Mutating a nanobody against an anti-sigma factor antagonist

The target was an anti-sigma factor antagonist from Actinomycetota, or possibly one domain of it.

Target sequence: MSGAEATEFSVETIGSAHGAPVLAVHGQADLHTAPELRAAITNAIDGGAKGMVVDLSEATFIDSMTLGVLLGAVKRLRPTGGKVGIVCVDPHIRRIFEITLLDRVFSIHTDRAGALAVADGSA

Starting nanobody, numbered sequentially along the chain: QVQLVESGGGLVQPGRSLRLSCAASGYIALKSIMAWYRQAPGKQRELVASIFDIGIAVYADSVKGRFTISRDNGKNTVYLQMNSLKPEDTAVYYCNVILSGYWGQGTQVTVSS

Modelled complex:
């Protein structure tokens, strides 16, 4: 996976020392790729994750279907108090969370360490 | 190919209520996030409320506790119940599918003593 112009979609699941997985999203996340992201989230929760981080640093685009998938994770984790942290540095993608007010639902961070602190429940 | 039609605006006195409706046609694939925006003269368009098909609604601070967004998926319609209206709520209210570029024509709400 090249970093400069990542048009090919992928989700990489990364374990962490804090216990919450990091789902690193690359490329365009849209209605065509939403099932793959949903599967990664489902697999993490079924595997026992009590919170998670979705890292959008390498995402080049997200749409309303992708936001719906992320909200599905929130719904799945809510009964146990679990949190979904978002890593987002691209101002265009960050603005999507701001204009939708989803920054009131997700914890938005500029790096994984901050997001993991919230997702692991230590913050 | 997607049409959004707002209705229910009007002139009302402060403290009164209005209910706005947004009927969507021809659009089903991206309806997971529907929103109401408003734009007062000389101001930027601002989000008033949004609703997701998973039962989460989000509100701007200026309307929280007074406005309620809801949706009827069977009628493909989104509503905004506006209670305890104030003069600062005066604006054109627009229905929108978030991130889609599809907007309605807007409905004028005027709150005037």
């Amino acid at each position: 996976m090249s970093g400069a112009e990542a048009t090919e979609f992928s989700v990489e699941t990364i374990g962490s020392a804090h216990g919450a997985p990091v789902l690193a999203v690359h490329g365009q996340a849209d209605l065509h790729t939403a099932p793959e992201l949903r599967a990664a989230i489902t697999n993490a929760i079924d595997g026992g994750a009590k919170g998670m981080v979705v890292d959008l640093s390498e995402a080049t685009f997200i749409d309303s279907m992708t936001l719906g998938v992320l909200l599905g994770a929130v719904k799945r984790l809510r009964p146990t108090g679990g949190k979904v942290g978002i890593v987002c540095v691209d101002p265009h993608i960050r603005r999507i969370f701001e204009i939708t007010l989803l920054d009131r639902v997700f914890s938005i961070h500029t790096d994984r360490a901050g997001a993991l602190a919230v997702a692991d429940g230590s913050a | 190919q997607v049409q959004l039609v707002e209705s229910g605006g009007g002139l009302v006195q402060p403290g009164r209520s209005l209910r706005l409706s947004c009927a969507a046609s021809g659009y089903i694939a991206l309806k997971s996030i529907m929103a109401w925006y408003r734009q007062a003269p000389g101001k930027q368009r601002e989000l008033v409320a949004s609703i997701f098909d998973i039962g989460i609604a989000v509100y701007a601070d200026s309307v929280k506790g007074r406005f309620t967004i809801s949706r009827d998926n069977g009628k493909n319609t989104v509503y905004l119940q506006m209670n305890s209206l104030k003069p600062e709520d005066t604006a054109v209210y627009y229905c929108n599918v978030i991130l889609s570029g599809y907007w309605g024509q807007g409905t004028q709400v005027t709150v005037s003593s």

All structures and binding outcomes were computed predictions, not measurements.

1. Met34→Leu altered the binder's CDR1, at a residue with no assignable contacts because the starting design lacked a reliable pose. With this mutation, the binder was predicted to grip the target about the same. Its placement stayed uncertain, and the starting design remained the incumbent.

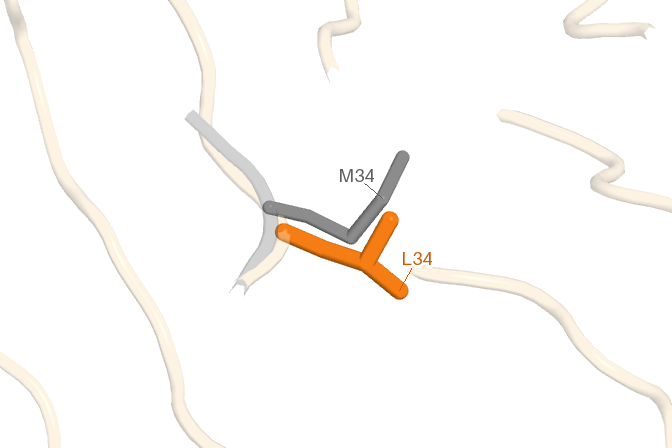
Met34→Leu, with no target residue near enough to draw; close-ups show the old side chain in gray, the new in orange and target residues in blue. In every panel, a dashed line is a polar contact in that particular model; the text counts only contacts that most of the models share.

2. Ile33→Leu changed the neighboring CDR1 residue, whose contacts were likewise unknown. This variant was expected to bind more tightly and became the incumbent. A credible pose emerged, with Leu33 against target Leu102. Moving the side chain's branch away from the backbone may have helped it meet this hydrophobic surface.

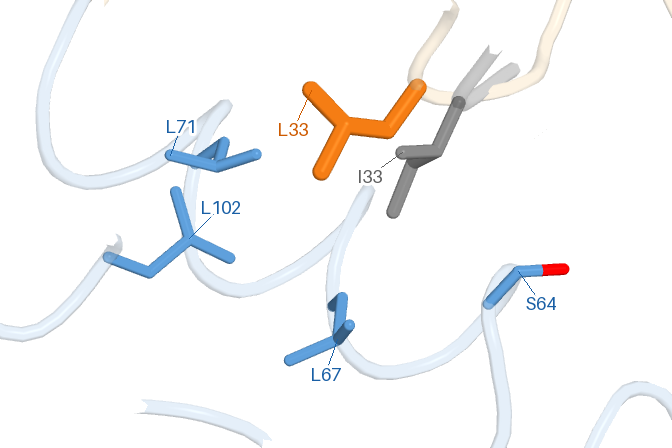
Ile33→Leu with target Ser64, Leu67, Leu71 and Leu102.

3. Phe52→Ser/Ile98→Leu replaced a CDR2 ring resting on target Gly68 and Leu71 and a CDR3 residue resting on target Thr100. In the model, binding strengthened, and both mutations were kept. Ser52 only grazed Leu71, while Leu98 retained Thr100. Binder Leu33 left target Leu102 for Leu67 and formed a backbone hydrogen bond to Ser64. Binder Leu99 shifted from target Ser64 to Thr100, and binder Ile56 lost target Lys75. Removing the ring may have let the loops resettle, but neither mutation could be credited alone.

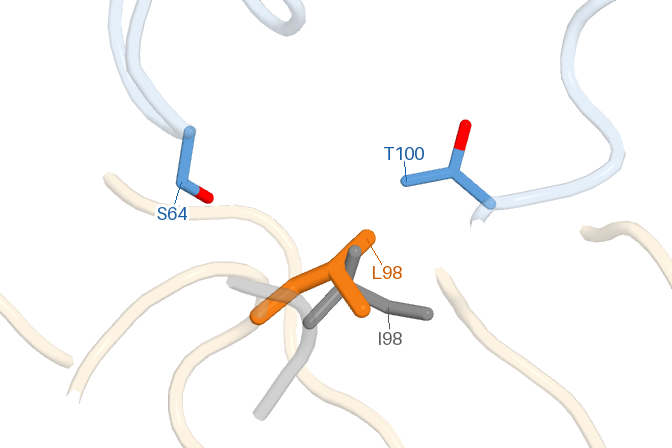
Ile98→Leu with target Ser64 and Thr100.

4. Leu33→Thr/Ile56→Val shortened two binder residues that lay against target Leu71; Leu33 also contacted target Leu67 and Ser64. Together they compromised the predicted affinity, and the incumbent stood. Thr33 hydrogen-bonded to the Ser64 backbone but lost both leucines, while CDR2 Val56 touched Leu71 and target Lys75. The polar threonine was probably a poor substitute for nonpolar packing, although Val56 may have contributed.

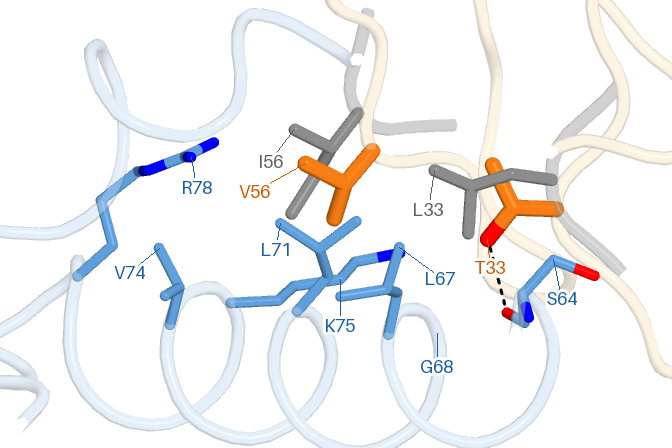
Leu33→Thr/Ile56→Val with target Ser64, Leu67, Leu71 and Lys75.

5. Leu33→Phe enlarged the binder residue that met target Ser64, Leu67 and Leu71. The variant was predicted to show far weaker binding than the incumbent and was discarded. No dependable pose remained. Since phenylalanine is also hydrophobic, its bulk and rigidity were the likely problem against this helix.

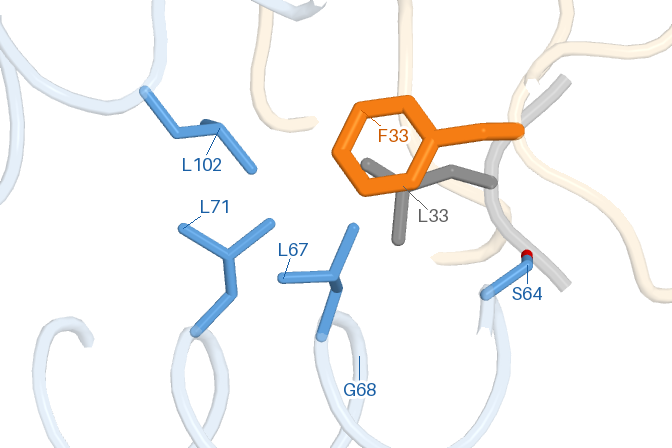
Leu33→Phe with target Ser64, Leu67, Gly68 and Leu71.

6. Tyr59→Glu/Leu98→Arg placed charges at a CDR2 residue whose backbone hydrogen-bonded to target Arg104 and at the CDR3 residue on target Thr100. Computed binding went down sharply, and the pair was dropped. The complex could no longer be modeled reliably. Burying a charge near Thr100 may have been costly, but the two effects were not separable here.

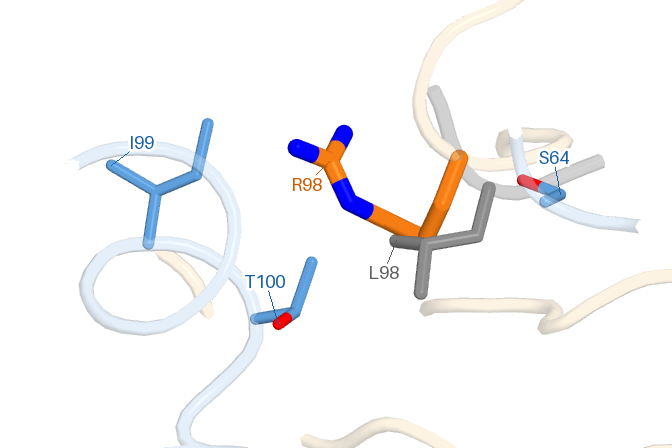
Leu98→Arg with target Ser64, Ile99 and Thr100.

7. Ser52→Met/Ile56→Tyr enlarged two CDR2 residues, the first brushing target Leu71 and the second packed against it. With these mutations, the binder was predicted to grip the target far worse, so neither was kept. The pose became uncertain, perhaps because the larger side chains crowded the same stretch of helix.

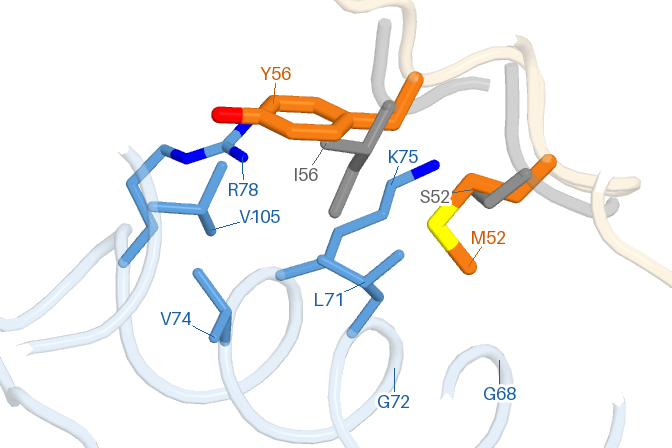
Ser52→Met/Ile56→Tyr with target Gly68, Leu71, Val74 and Lys75.

8. Ile54→Val trimmed a CDR2 residue that packed against target Lys75 and hydrogen-bonded to it through the backbone. The variant was expected to bind more tightly and became the incumbent. Val54 preserved both interactions, while binder Ser52 settled onto target Leu71 and binder Ile56 gained target Val74 and Lys75. Losing a methyl group apparently let the loop sit closer to the helix.

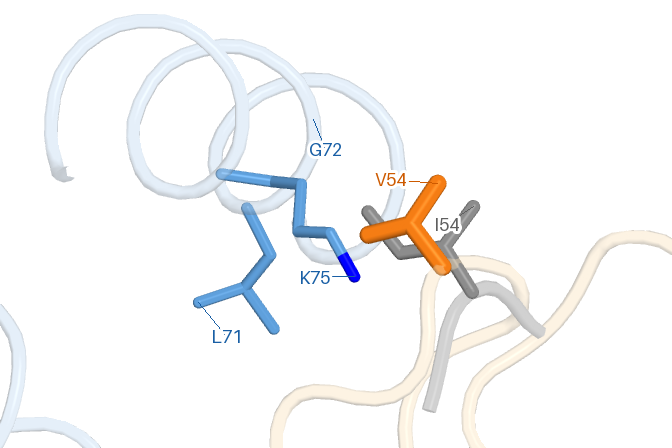
Ile54→Val with target Leu71, Gly72 and Lys75.

9. Leu98→Arg was applied alone, to a binder residue that now made a backbone hydrogen bond to target Ser64 besides touching Thr100. Modeled binding weakened greatly, and the incumbent stood. Arg98 kept both contacts and added a hydrogen bond to the backbone of target Ile99, but framework Leu47 of the binder lost Thr100. The added bond presumably could not repay the cost of bringing a long, charged side chain into a largely nonpolar site.

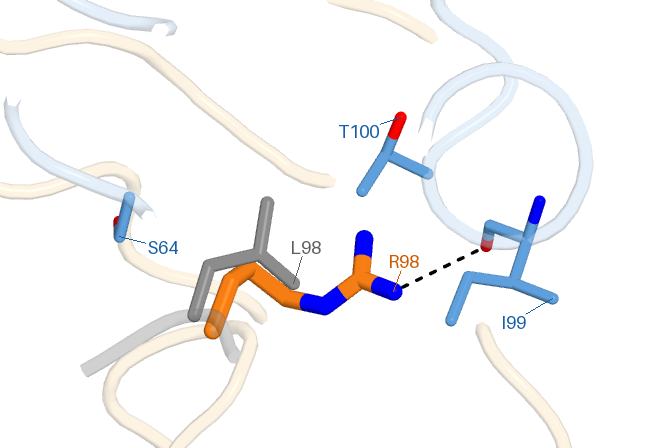
Leu98→Arg with target Ser64, Ile99 and Thr100.

10. Ser52→Phe/Val97→Thr restored the ring at the binder position on target Leu71 and added polarity to a CDR3 residue that skimmed target Ser64. Predicted affinity was severely compromised, and the variant was set aside. Phe52 reached target Leu71 and Leu102, while Thr97 made no lasting contact. Binder Leu33 lost its Ser64 bond and Leu71, and binder Ile56 lost target Val74. The ring may have displaced these neighbors, though Thr97 could have shared the blame.

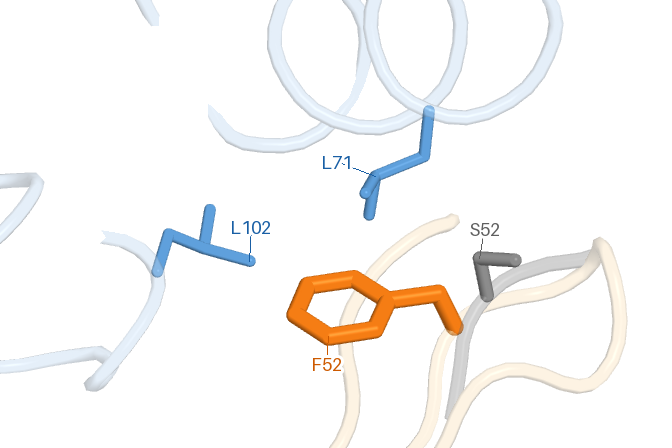
Ser52→Phe with target Leu71 and Leu102.

11. Lys31→Arg exchanged positive side chains at a CDR1 position lying on target Met65. The model put binding on par with the incumbent, which was retained. Arg31 still lay on Met65 and approached the like-charged target Arg38. Either long side chain evidently could supply the packing, and any repulsion seemed to matter little.

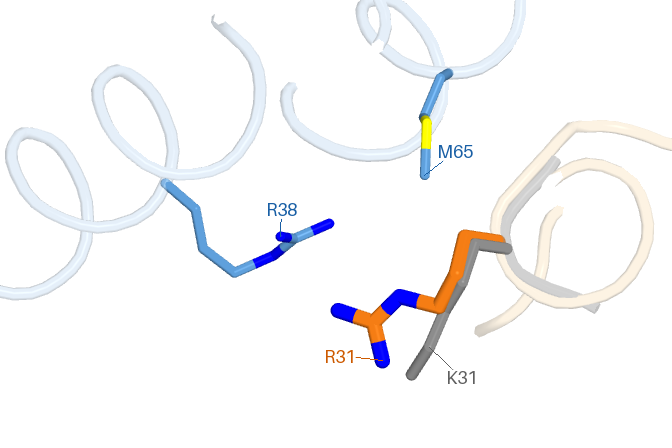
Lys31→Arg with target Arg38 and Met65.

12. Ser50→Gln lengthened a CDR2 residue that scarcely reached target Thr100. Predicted binding stayed put, as did the incumbent. Gln50 formed a hydrogen bond to the Thr100 backbone, but stripping water from the amide and fixing its conformation may have canceled the benefit.

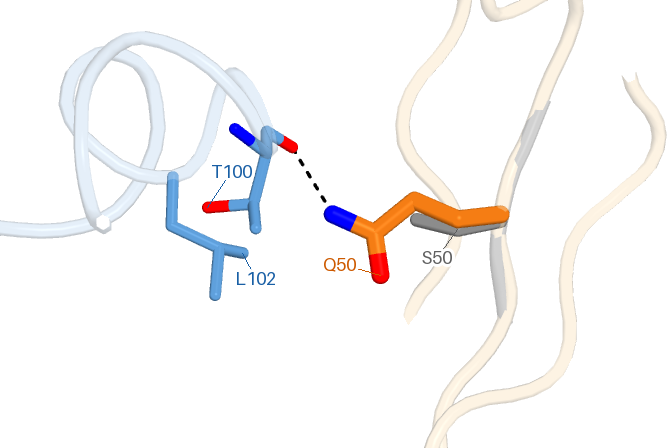
Ser50→Gln with target Thr100 and Leu102.

13. Ser32→Trp/Ile56→Tyr put aromatic rings at a CDR1 position grazing target Ser64 and Met65 and at the CDR2 position on target Leu71, Val74 and Lys75. The modeled binder gripped the target far worse, and the pair was rejected. Trp32 lay on Met65, while Tyr56 traded Lys75 for target Val105 and hydrogen-bonded to target Arg78. These contacts did not explain the decline. Tyr56 had now appeared in two poor variants, but never alone.

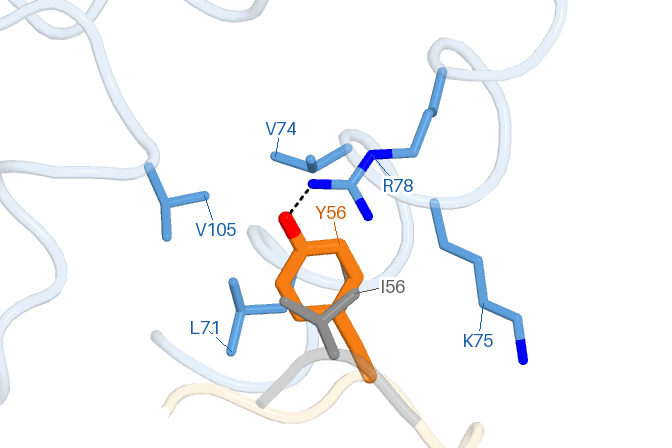
Ile56→Tyr with target Leu71, Val74, Lys75, Arg78 and Val105.

14. Leu33→Ala/Leu98→Met changed two binder residues whose backbones bonded to target Ser64. Leu33 at this stage touched target Leu67, Leu71 and Leu102, and Leu98 touched target Thr100. The variant was expected to bind far more weakly and was not kept. Met98 preserved its contacts, whereas Ala33 merely brushed Ser64, and binder Lys64 came near the like-charged target Arg104. Alanine was probably too small to hold its place, although its effect was not isolated.

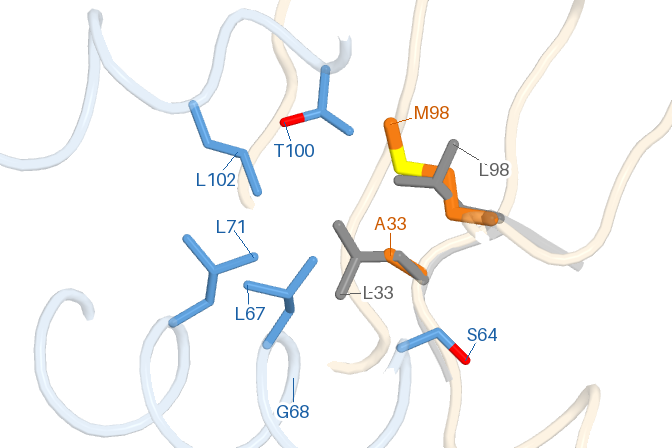
Leu33→Ala/Leu98→Met with target Ser64, Leu67, Leu71, Thr100 and Leu102.

15. Leu33→Val/Gly101→Ser shortened the same CDR1 residue, with its Ser64 bond and leucine contacts, and replaced a CDR3 glycine that had no persistent target contact. Computed binding strengthened, making this variant the incumbent. Val33 kept target Ser64 and Leu67 but gave up Leu71 and Leu102, and Ser101 stayed off the interface. Binder Ser32 gained target Ser64 and binder Leu99 gained target Asp63 and Leu67, though binder Ile56 lost target Val74. A compact nonpolar valine may have let the loops close in, or serine may have steadied CDR3.

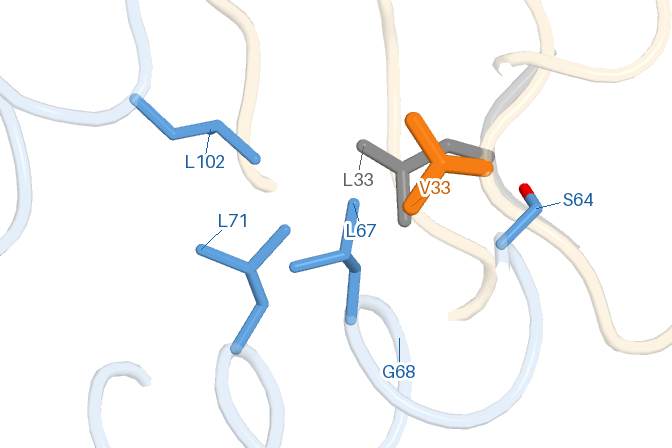
Leu33→Val with target Ser64, Leu67, Leu71 and Leu102.

16. Ile28→Val trimmed a CDR1 residue that lightly touched target Leu31 and Met65. Predicted affinity was conserved, and the incumbent remained. Val28 made the same glancing contacts, suggesting that this peripheral position contributed little.

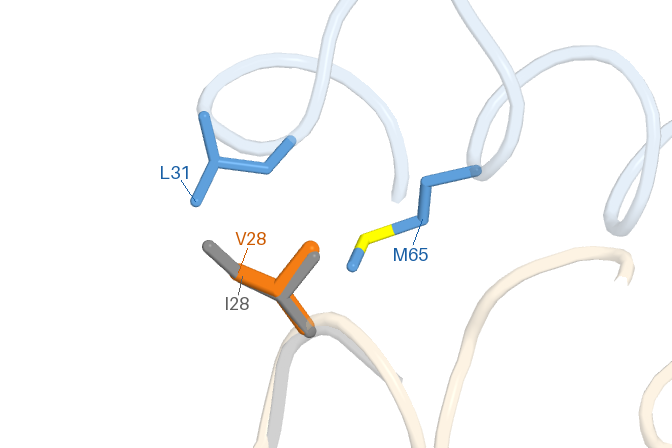
Ile28→Val with target Leu31 and Met65.

17. Asp53→Leu/Val58→Asn altered two CDR2 residues, one just reaching target Gly68 and the other packed on target Leu101. The variant was predicted to bind far more weakly than the incumbent and was discarded. It had no trustworthy pose. Asparagine plausibly made a poor partner for Leu101, but losing Asp53 could also have disturbed the loop.

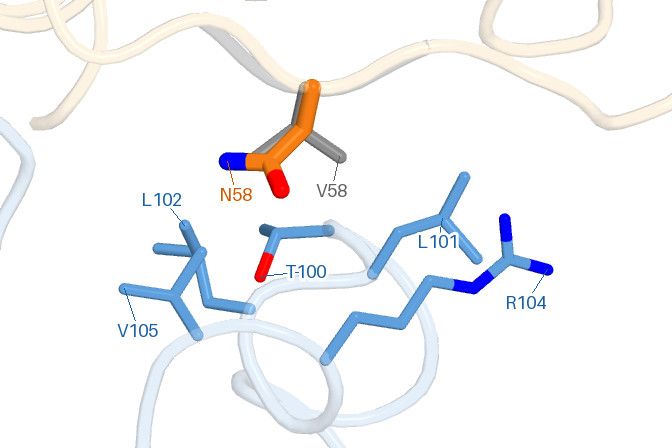
Val58→Asn, laid onto the earlier design's pose, with target Thr100, Leu101, Leu102, Arg104 and Val105.

The best design was variant 15, carrying Ile33→Val/Phe52→Ser/Ile54→Val/Ile98→Leu/Gly101→Ser. It had a confidently modeled interface and was predicted to bind far better than the starting nanobody.

Final sequence: QVQLVESGGGLVQPGRSLRLSCAASGYIALKSVMAWYRQAPGKQRELVASISDVGIAVYADSVKGRFTISRDNGKNTVYLQMNSLKPEDTAVYYCNVLLSSYWGQGTQVTVSS

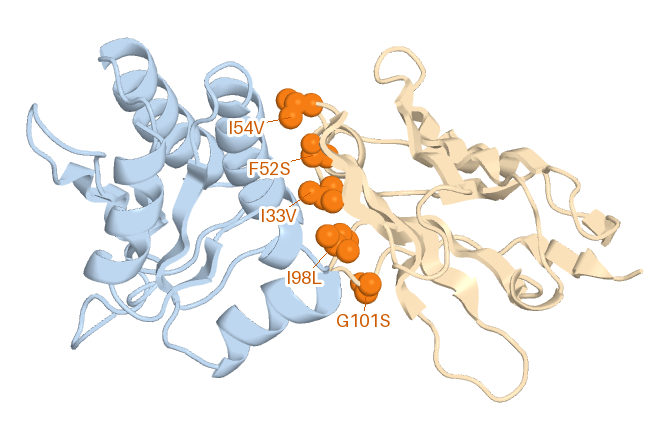
The final complex, with the target in pale blue, the binder in pale orange and side chains differing from the start as orange spheres.

The predictions favored modest aliphatic side chains against this largely hydrophobic, helical surface. Binder Val33 and Leu98 bonded through their backbones to target Ser64 while packing on target Leu67 and Thr100, respectively. Binder Leu99 covered target Asp63, Leu67, Ile96 and Thr100, and binder Leu47 and Val58 shared target Leu101. In CDR2, a small Ser52 and an aliphatic Ile56 met target Leu71, while Val54 held target Lys75. Around this core, binder Tyr27 and Lys31 lay on target Met65, and target Arg104 accepted a salt bridge from binder Asp61 and bonded to the backbone of binder Tyr59.

On the binder, the models favored valine or leucine at 33, valine over isoleucine at 54, and leucine at 98, while tolerating conservative changes at 28 and 31. They most clearly disfavored phenylalanine at 33 and arginine at 98. Paired mutations also argued, less firmly, against alanine or threonine at 33, bulk at 32, 52 or 56, and polarity at 58. Added hydrogen bonds did not by themselves improve predicted binding; the favored designs fitted compact nonpolar groups to the target while preserving the backbone bonds.